# Residue-level determinants of a modelled minibinder interface on a PemK/MazF family toxin

The target is a type II toxin-antitoxin system PemK/MazF family toxin from *Actinomadura rubrisoli*; the sequence used may be one domain of it. Toxins of this family typically act as ribonucleases that are held in check by a partner antitoxin.

Target sequence: MAGFRRGGRGRLAPVRRGEVWIVGSRVSGRDQYVLIVGNDLLVESLGSVITVGVEAGEAFAGASMVTVQLTQPFEGTVRAHWVTTVRKDRFERMVGMVDRHTMDVVDAALRAALDL

The binder is a 69-residue helical minibinder.

Starting binder sequence: MRDIPLPPRERRIFRRLRRRLRRRHGGVLTESSFDSVTPEERAAGDVLWDAFKARGLNPLTDLINALIA

Backbone model:
Amino acid sequence: MAGFRRGGRGRLAPVRRGEVWIVGSRVSGRDQYVLIVGNDLLVESLGSVITVGVEAGEAFAGASMVTVQLTQPFEGTVRAHWVTTVRKDRFERMVGMVDRHTMDVVDAALRAALDL
Amino acid sequence: MRDIPLPPRERRIFRRLRRRLRRRHGGVLTESSFDSVTPEERAAGDVLWDAFKARGLNPLTDLINALIA
């Protein structure tokens, strides 16, 4: 079931793998979207969350083994090679969920990005 | 690694931002150096963010890492 959903300042935890969030930048006012790909137990227990980047808008030319087109929660592109950990206090607002089928494609893109 | 391919204007903005931050923080930048930036520095950051995205880089990490280096 859902965990913590309140974003904002502090140590509030993101809730689950498959969620897309806006995270704050420290040097820019631009919002960055990330998709949670970390194991749910790790997401709950650690202070940082394993994520991949998401760009809003149309997919750029050269769809590749590391890009996945989203239609939900919005039109966008998952970039599975943009792997990073994000501190929980940087998670500001949950945007929505990626569906199960699309997450299977993201899993394949992650394996390709990491040579697994 | 190689230089990030920024256009000349954005490269100038990058160097000026890094110099201002280094001057304020004693010559060395860490992650905490970016917890509080001025409005002018944030405006420069917005320009650089857009430039990094346009180059296919991850601005969430690549911009800060480049400034620290």

The site on the target combines three kinds of surface. Arginines R26, R30 and R90 make much of it positively charged. V23 and V27 offer small greasy patches, with the polar residues S25, S28 and G29 close by in sequence. Strand residues Q32, E55 and T84 and the loop residue W82 complete it, adding one acidic and one aromatic feature.

Every effect reported here is read from a structure prediction model's view of the interface; structures and outcomes alike are computed, and none is measured. "The parent" is the best-ranked design so far, beginning with the starting binder, and each variant is compared with it.

## 1. W49A and G56I

W49, on helix 3 of the binder, lies across the target's S25, S28, R30 and Q32. G56, in the loop that follows, only just reaches the target's W82. The edits replace the large aromatic ring with a methyl group and give the glycine a branched greasy side chain.

The W49A, G56I variant's predicted affinity for the target decreases greatly, and the parent is kept. The model finds no well-defined placement for the variant, so there are no new contacts to read. Loss of the broad tryptophan surface is a likely contributor, though G56I cannot be excluded.

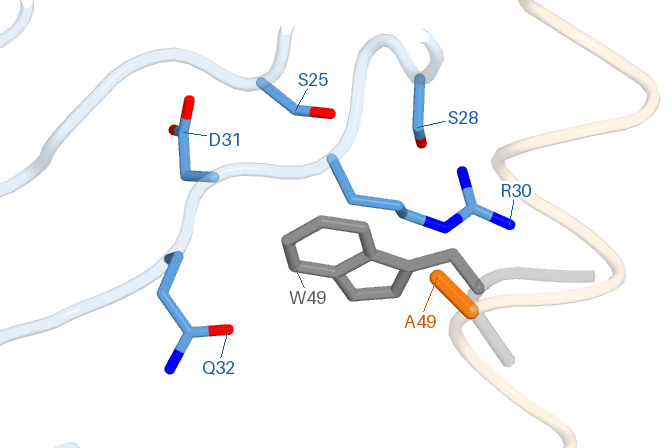
W49A laid onto the parent's pose, with the old side chain in gray, the new one in orange and the target's S25, S28, R30, D31 and Q32 in blue. Only one of the repeated predictions is pictured each time, with dashes for its possible hydrogen bonds; the text follows the consensus of the predictions, so the two can differ.

## 2. F34W and I64E

F34, on helix 2, covers the target's R26 and V27. I64, on helix 4, rests against V27. The edits exchange one aromatic residue for a larger one and turn a greasy side chain into an acidic one.

For binding to the target, F34W with I64E is predicted to be beneficial, and both edits carry forward into a new parent. W34 keeps the contacts of F34. E64 leaves V27, forms salt bridges with the target's R26 and R90, and hydrogen-bonds to the backbone of R26. A negative charge between two arginines is a plausible source of the gain, but the pair does not separate the two edits.

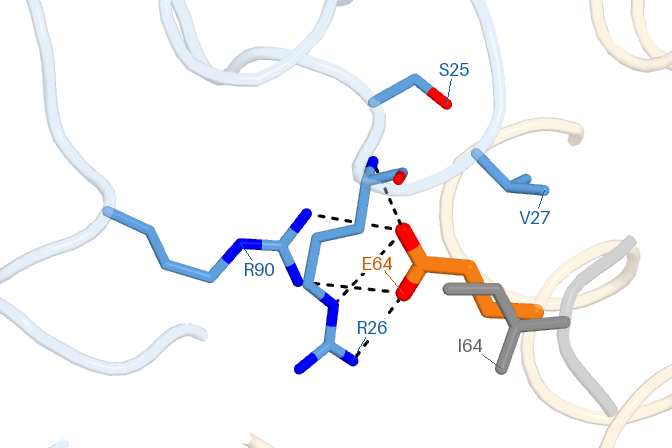
I64E on the binder, shown with the target's S25, R26, V27 and R90.

## 3. K53A and L57A

K53, on helix 3, forms a salt bridge with the target's E55. L57, in the loop, makes only a marginal approach to W82. Both become alanine.

In the K53A, L57A variant, the modelled bond with the target is weaker than in the parent, which stays in place. A53 hardly reaches E55, and A57 is as marginal as L57 was. R42 of the binder also loses its hydrogen bond to the backbone of the target's S28. The missing positive charge opposite E55 probably matters, since alanine cannot replace it.

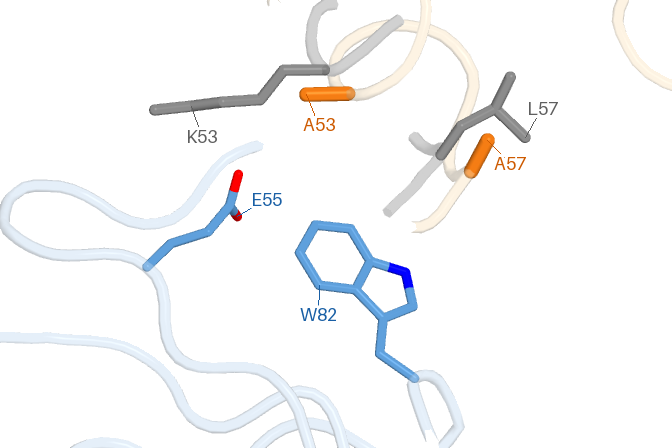
K53A and L57A on the binder, shown with the target's E55 and W82.

## 4. L57E and E64L

This variant places an acid at the marginal loop position 57, near the target's W82. It also replaces E64, which pairs with R26 and R90, with leucine.

The L57E, E64L variant's affinity for the target is predicted to decrease greatly, and neither edit is retained. E57 gains no real hold on W82. L64 lies against R26 and V27, but both salt bridges are gone. Elsewhere, D46 of the binder gains a hydrogen bond to S28, while W49 loses its contact with D31. Greasy contact appears to be a poor substitute for charge pairing here, although L57E may share the blame.

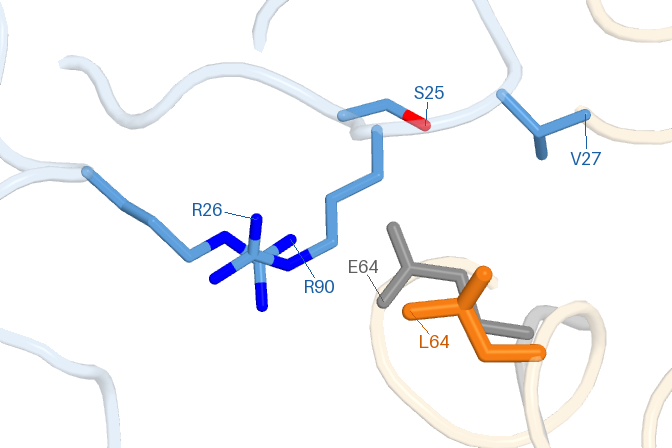
E64L on the binder, shown with the target's S25, R26, V27 and R90.

## 5. L63K and E64K

L63 and E64 are neighbors on helix 4. L63 touches the target's V27, and E64 holds R26 and R90. Both become lysine.

For binding to the target, L63K with E64K is predicted to be strongly detrimental, so the parent stands. The variant has no reliable modelled pose. Lysine at 64 would set like charge against the two arginines, and lysine at 63 would put a charge where a greasy side chain met valine. Either could contribute.

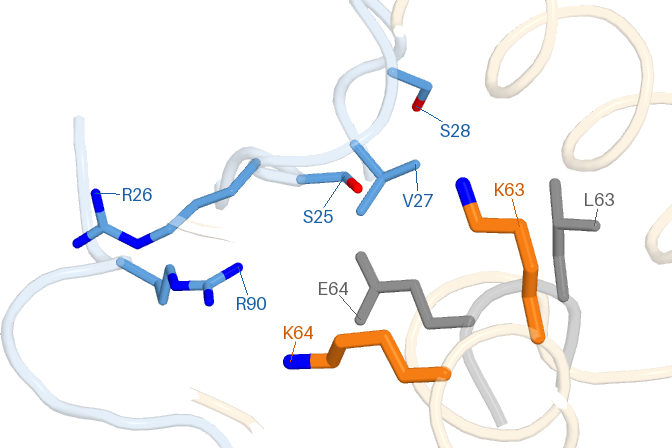
E64K and L63K on the binder, shown with the target's S25, R26, V27, S28 and R90.

## 6. L17I and N58S

L17, on helix 1, sits at the fringe of the interface, just within reach of the target's V27. N58, in the loop, hydrogen-bonds to Q32 and lies against W82. The edits are a subtle change of greasy shape and a shortening of a polar side chain.

In the L17I, N58S variant, the bond with the target is predicted to be about as strong as in the parent, and the parent remains unchanged. I17 has no lasting contact. S58 stays against W82 but loses the hydrogen bond to Q32, while R42 gains one to the backbone of S25. That exchange may explain the even result.

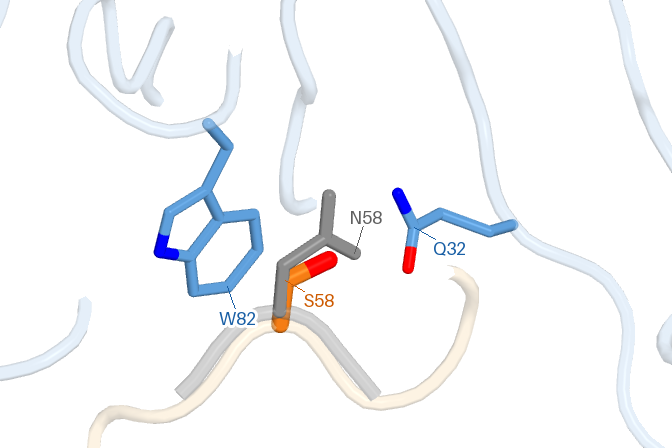
N58S on the binder, shown with the target's Q32 and W82.

## 7. D50E and L60F

D50, on helix 3, forms a salt bridge with the target's R30. L60, on helix 4, fits against V23 and Q32. The first edit lengthens an acid; the second replaces a compact greasy side chain with an aromatic ring.

The D50E, L60F variant's predicted affinity for the target falls sharply, and the parent is retained. E50 preserves the salt bridge. F60 keeps Q32 but leaves V23, spreading to Y33, V34, G53 and W82. W49 loses S25 and D31, and N58 loses its hydrogen bond to Q32. The bulkier ring may disturb its surroundings, though the pairing leaves this unproven.

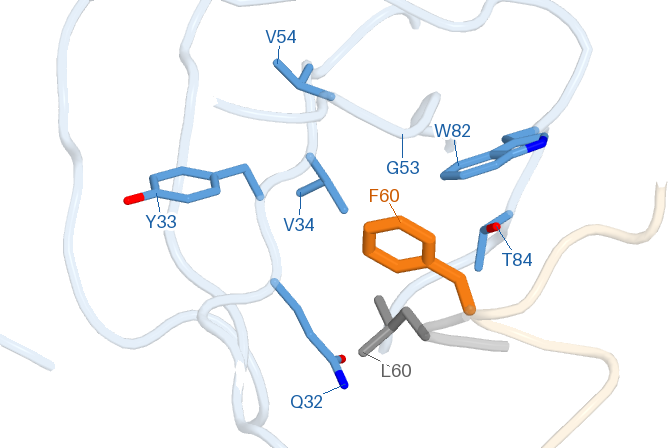
L60F on the binder, shown with the target's Q32, Y33, V34, G53, V54, W82 and T84.

## 8. E41Y and P59A

E41, at helix 3, comes only marginally close to the target's V27. P59, at the start of helix 4, rests against W82. The edits bring in a large aromatic residue and trim the proline to alanine.

For binding to the target, E41Y with P59A is predicted to be highly detrimental, and the parent is unchanged. No trustworthy placement emerges, so the contacts cannot say which edit is responsible. Alanine does offer W82 less surface than proline, which may be part of it.

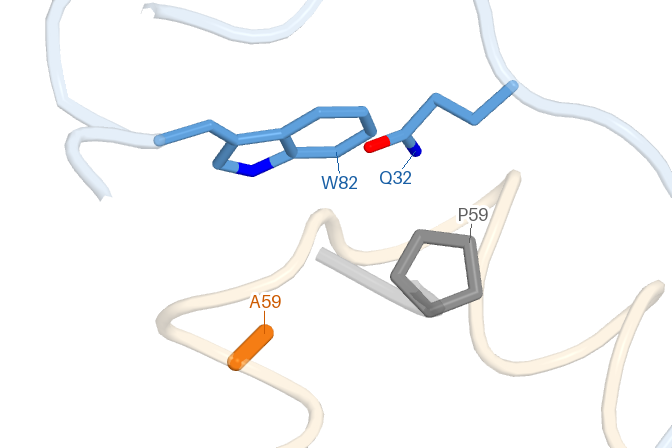
P59A laid onto the parent's pose, shown with the target's Q32 and W82.

## 9. L60K and E64G

Both positions are on helix 4. L60 contacts the target's V23 and Q32; E64 pairs with R26 and R90. Here the leucine becomes a charged lysine, and the glutamate loses its side chain altogether.

In the L60K, E64G variant, the modelled bond with the target is far weaker than in the parent, which is kept. K60 shifts to V34 and T84, and G64 has no steady contact. W49 and N58 also lose contacts, including the hydrogen bond from N58 to Q32. Removing the acid that faces the arginines is a likely cost, with the change at 60 possibly adding to it.

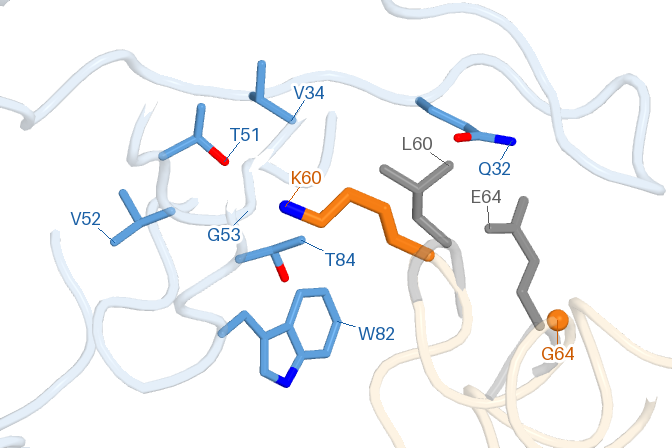
L60K and E64G on the binder, shown with the target's Q32, V34, T51, V52, G53, W82 and T84.

## 10. R42T and W49D

R42, on helix 3, touches the target's S28 and hydrogen-bonds to its backbone. W49, further along the same helix, covers S25, R30, D31 and Q32. The edits install a short polar residue and a small acid.

The R42T, W49D variant's affinity for the target is predicted to drop greatly, and the parent continues. T42 still touches S28 but without the hydrogen bond. D49 stays near R30 and hydrogen-bonds to Q32, yet no longer reaches S25 or D31. A small side chain probably cannot match the coverage of tryptophan, even with a charge suited to R30.

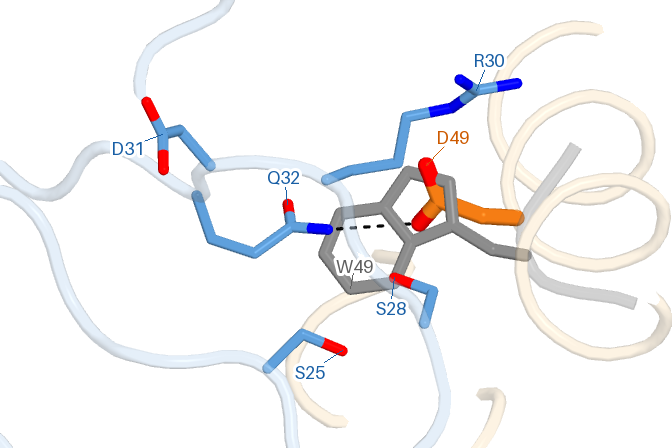
W49D on the binder, shown with the target's S25, S28, R30, D31 and Q32.

## 11. N58V and L67W

N58 hydrogen-bonds to the target's Q32 and lies against W82. L67, near the end of helix 4, touches V27. The asparagine becomes a greasy valine and the leucine a much larger tryptophan.

For binding to the target, N58V with L67W is predicted to be strongly detrimental, and neither edit is adopted. The model gives no dependable pose. Valine's side chain cannot form the hydrogen bond to Q32, and tryptophan may be too bulky at 67; the two effects cannot be told apart.

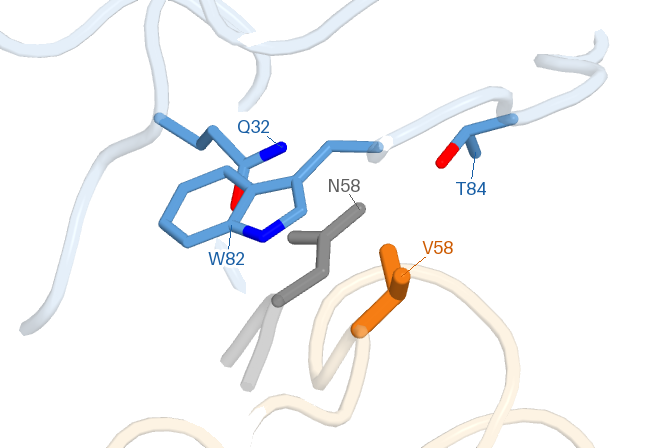
N58V on the binder, shown with the target's Q32, W82 and T84.

## 12. I4V and D62A

I4 lies in the loop before helix 1, and D62 is on helix 4. Neither has a steady contact with the target. One edit trims a greasy side chain slightly; the other removes a negative charge.

In the I4V, D62A variant, the bond with the target is predicted to be stronger than in the parent, and both edits pass into a new parent. V4 and A62 remain without steady target contacts. The contacts do not explain the gain, nor do they show which edit supplies it.

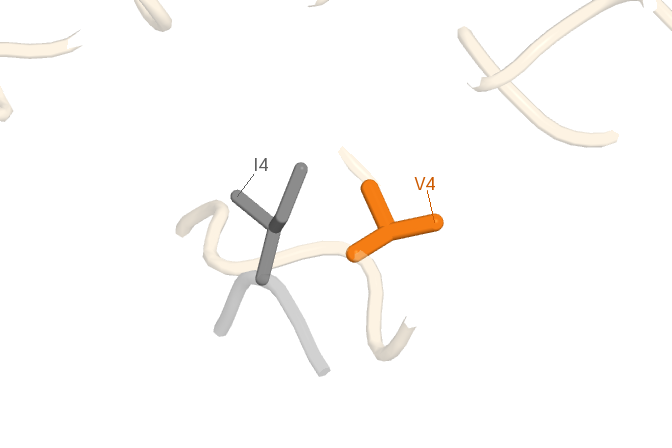
I4V, with the old binder laid onto the new pose and no target residue near enough to be drawn.

## 13. L17W and E64S

L17, on helix 1, has no steady target contact in this parent. E64 still forms a salt bridge with the target's R90 and a hydrogen bond to the backbone of R26. The edits enlarge the first side chain and shorten the second to a neutral serine.

The L17W, E64S variant's predicted affinity for the target decreases greatly, and the parent stays. W17 does reach V27, but L67 loses its own contact there, and S64 holds nothing steadily. The lost charge at 64 is the likelier cost, though L17W is not cleared.

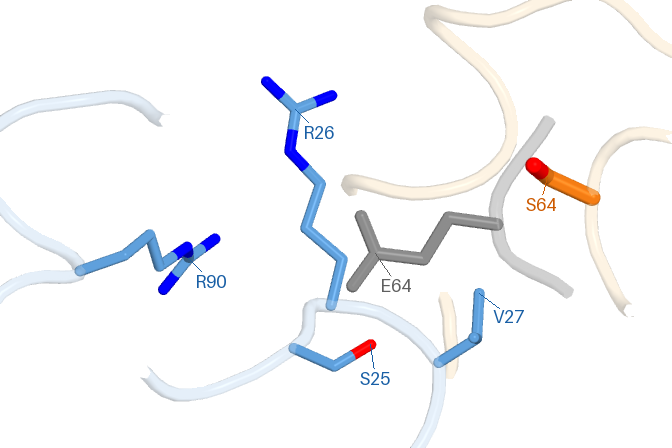
E64S on the binder, shown with the target's S25, R26, V27 and R90.

## 14. R42I and L57A

R42 touches the target's S28 and hydrogen-bonds to its backbone. L57 remains marginal to W82. The arginine becomes a greasy isoleucine, and the leucine is cut back to alanine.

For binding to the target, R42I with L57A is predicted to be beneficial, and both edits join a new parent. I42 gives up the hydrogen bond but contacts V27 as well as S28; A57 is as marginal as before. Greasy contact with V27, without another positive charge near the target's arginines, may favor isoleucine, but L57A was changed at the same time.

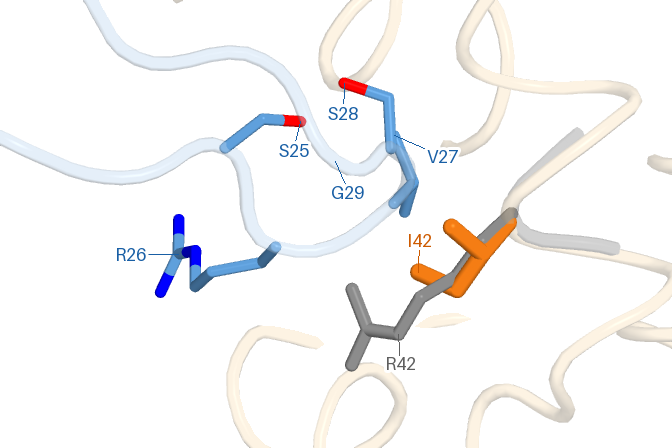
R42I on the binder, shown with the target's S25, R26, V27, S28 and G29.

## 15. G56Q and T61I

G56, in the loop, only grazes the target's W82. T61, on helix 4, lies against T84. The glycine gains a long polar side chain, and the threonine becomes purely greasy.

In the G56Q, T61I variant, the modelled bond with the target is much weaker than in the parent, which is retained. The predicted placement is too uncertain to interpret. Isoleucine gives up the polar group that threonine could offer T84, but whether this or the loop edit does the damage is unclear.

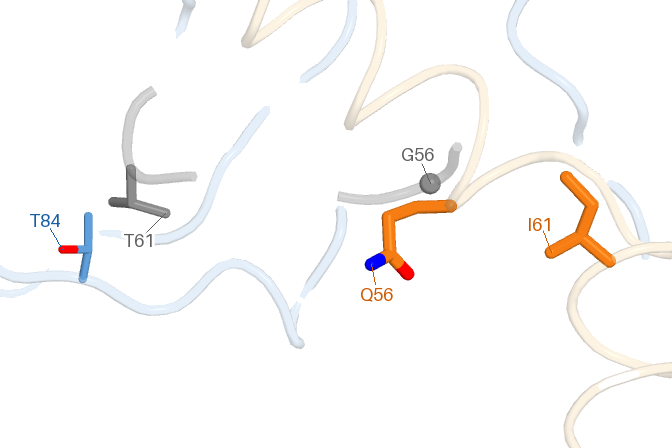
G56Q and T61I laid onto the parent's pose, shown with the target's T84.

## 16. E31K and N58H

E31, on helix 2, forms a salt bridge with the target's R26. N58 hydrogen-bonds to Q32 and rests against W82. The first edit reverses a charge; the second introduces a larger ring.

The E31K, N58H variant's affinity for the target is predicted to fall sharply, and the parent is kept. K31 comes only marginally close to R90. H58 touches Q32 and W82 but lacks the hydrogen bond. E64 also loses its salt bridge with R26. Adding positive charge beside arginines is the simplest explanation, with N58H a possible contributor.

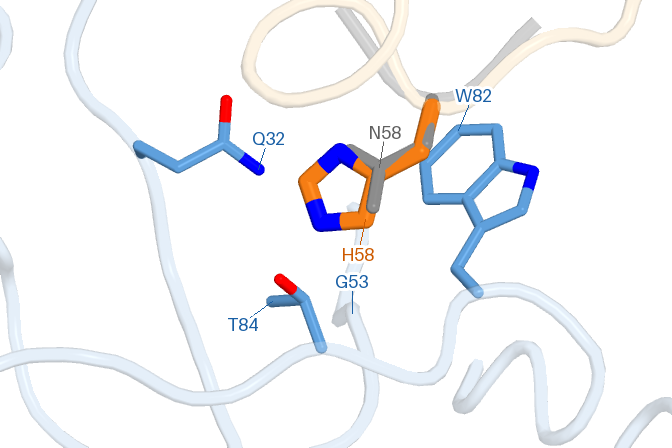
N58H on the binder, shown with the target's Q32, G53, W82 and T84.

## 17. K53Q and P59K

K53 forms a salt bridge with the target's E55, and P59 lies against W82. The lysine becomes a neutral glutamine, and the proline a flexible, charged lysine.

For binding to the target, K53Q with P59K is predicted to be strongly detrimental, and the parent is unchanged. The model does not settle on a pose. Glutamine cannot form a salt bridge with E55, which is a reasonable partial explanation, but the contribution of P59K remains open.

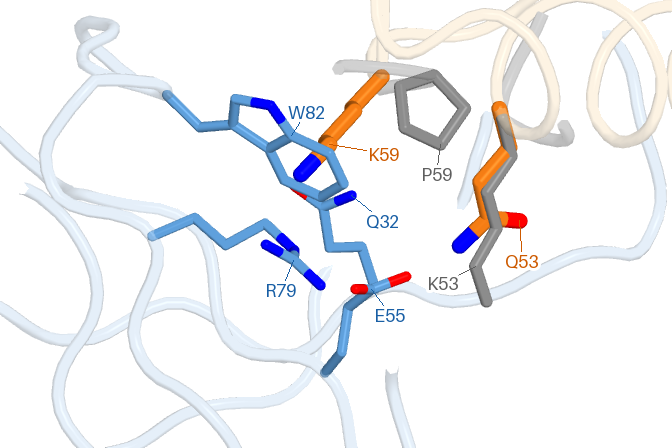
P59K and K53Q laid onto the parent's pose, shown with the target's Q32, E55, R79 and W82.

## 18. K53L and E64R

K53 pairs with the target's E55, while E64 pairs with R26 and R90. The edits make the first position greasy and reverse the charge at the second.

In the K53L, E64R variant, the bond with the target is predicted to be far weaker than in the parent, which stands. L53 moves to W82, and R64 hydrogen-bonds to T84. D35 of the binder gains salt bridges with R26 and R90, but E31 loses its own with R26. Both edits remove a favorable charge pairing, and D35 does not appear to make up for it.

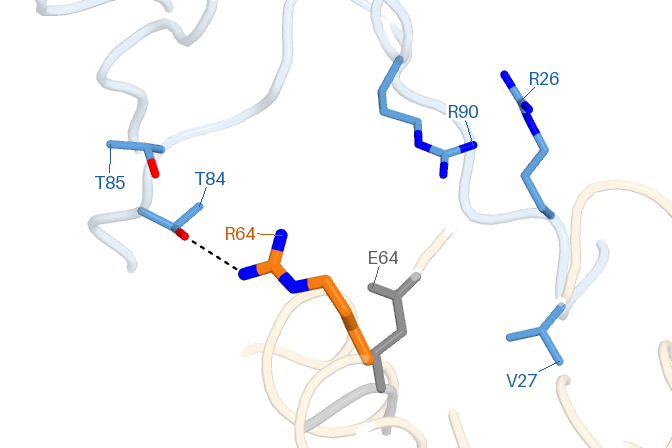
E64R on the binder, shown with the target's R26, V27, T84, T85 and R90.

## 19. I42R and E64I

I42 touches the target's V27 and S28; E64 holds R26 and R90. This variant returns position 42 to arginine and makes position 64 greasy.

The I42R, E64I variant's predicted affinity for the target decreases greatly, and neither edit is carried forward. R42 reaches S28 and G29 but not V27. I64 lies against R26 and V27 without any salt bridge. W49 loses S25 and D31, and N58 loses its hydrogen bond to Q32. The missing acid at 64 is a likely cause, with the arginine at 42 perhaps adding to it.

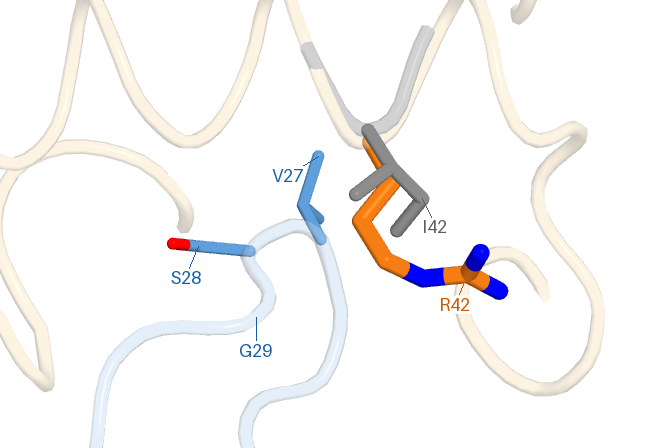
I42R on the binder, shown with the target's V27, S28 and G29.

## Final design

The best-ranked design is the parent from variant 14. It carries I4V, F34W, R42I, L57A, D62A and I64E, and its predicted binding is far better than that of the starting binder.

Final binder sequence: MRDVPLPPRERRIFRRLRRRLRRRHGGVLTESSWDSVTPEEIAAGDVLWDAFKARGANPLTALENALIA

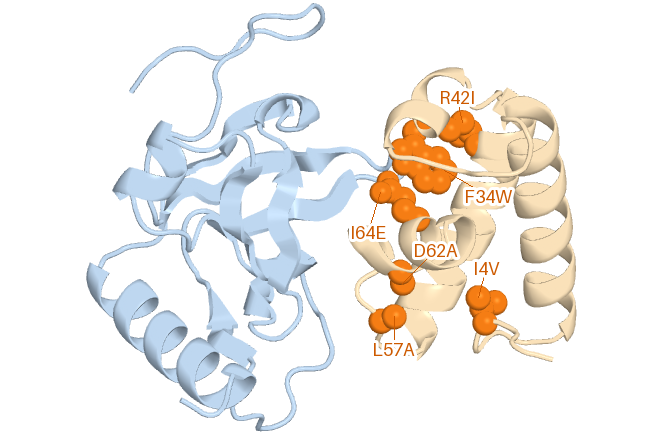
The whole final complex, with the target in pale blue, the binder in pale orange and the side chains that differ from the start as orange spheres.

## What this target wants from a binder

The predictions favor acids opposite the target's arginines. E64 serves R26 and R90, E31 serves R26, and D46 and D50 serve R30. Position 64 has the most consistent support: leucine, lysine, glycine, serine, arginine and isoleucine all rank far worse there, though always alongside a second edit. Lysine at 31 also fares badly in a pair. D46 is never varied, and D50E keeps its salt bridge in a variant that fails with L60F.

Position 53 favors the opposite charge, a lysine facing E55; alanine, glutamine and leucine all lower the prediction in their pairs. Position 49 favors a broad tryptophan, as neither alanine nor aspartate holds up.

Around V27, greasy side chains are favored at 34, 37, 42, 63 and 67, with isoleucine at 42 and leucine at 63 and 67 the best supported. Leucine at 60 suits V23 and Q32 better than phenylalanine or lysine appears to. Near W82, proline at 59 and asparagine at 58 look sound; serine at 58 is tolerated alongside L17I, whereas valine and histidine appear in failing pairs. Threonine at 61 is best left facing T84.

What to avoid, then, is positive charge near R26 and R90, loss of the acid at 64, and shrinking the tryptophan at 49. The gain seen with I4V and D62A is a reminder that some predicted improvements have no visible cause at the interface. Because every variant changes two residues, these lessons are best treated as well-grounded expectations to test one edit at a time.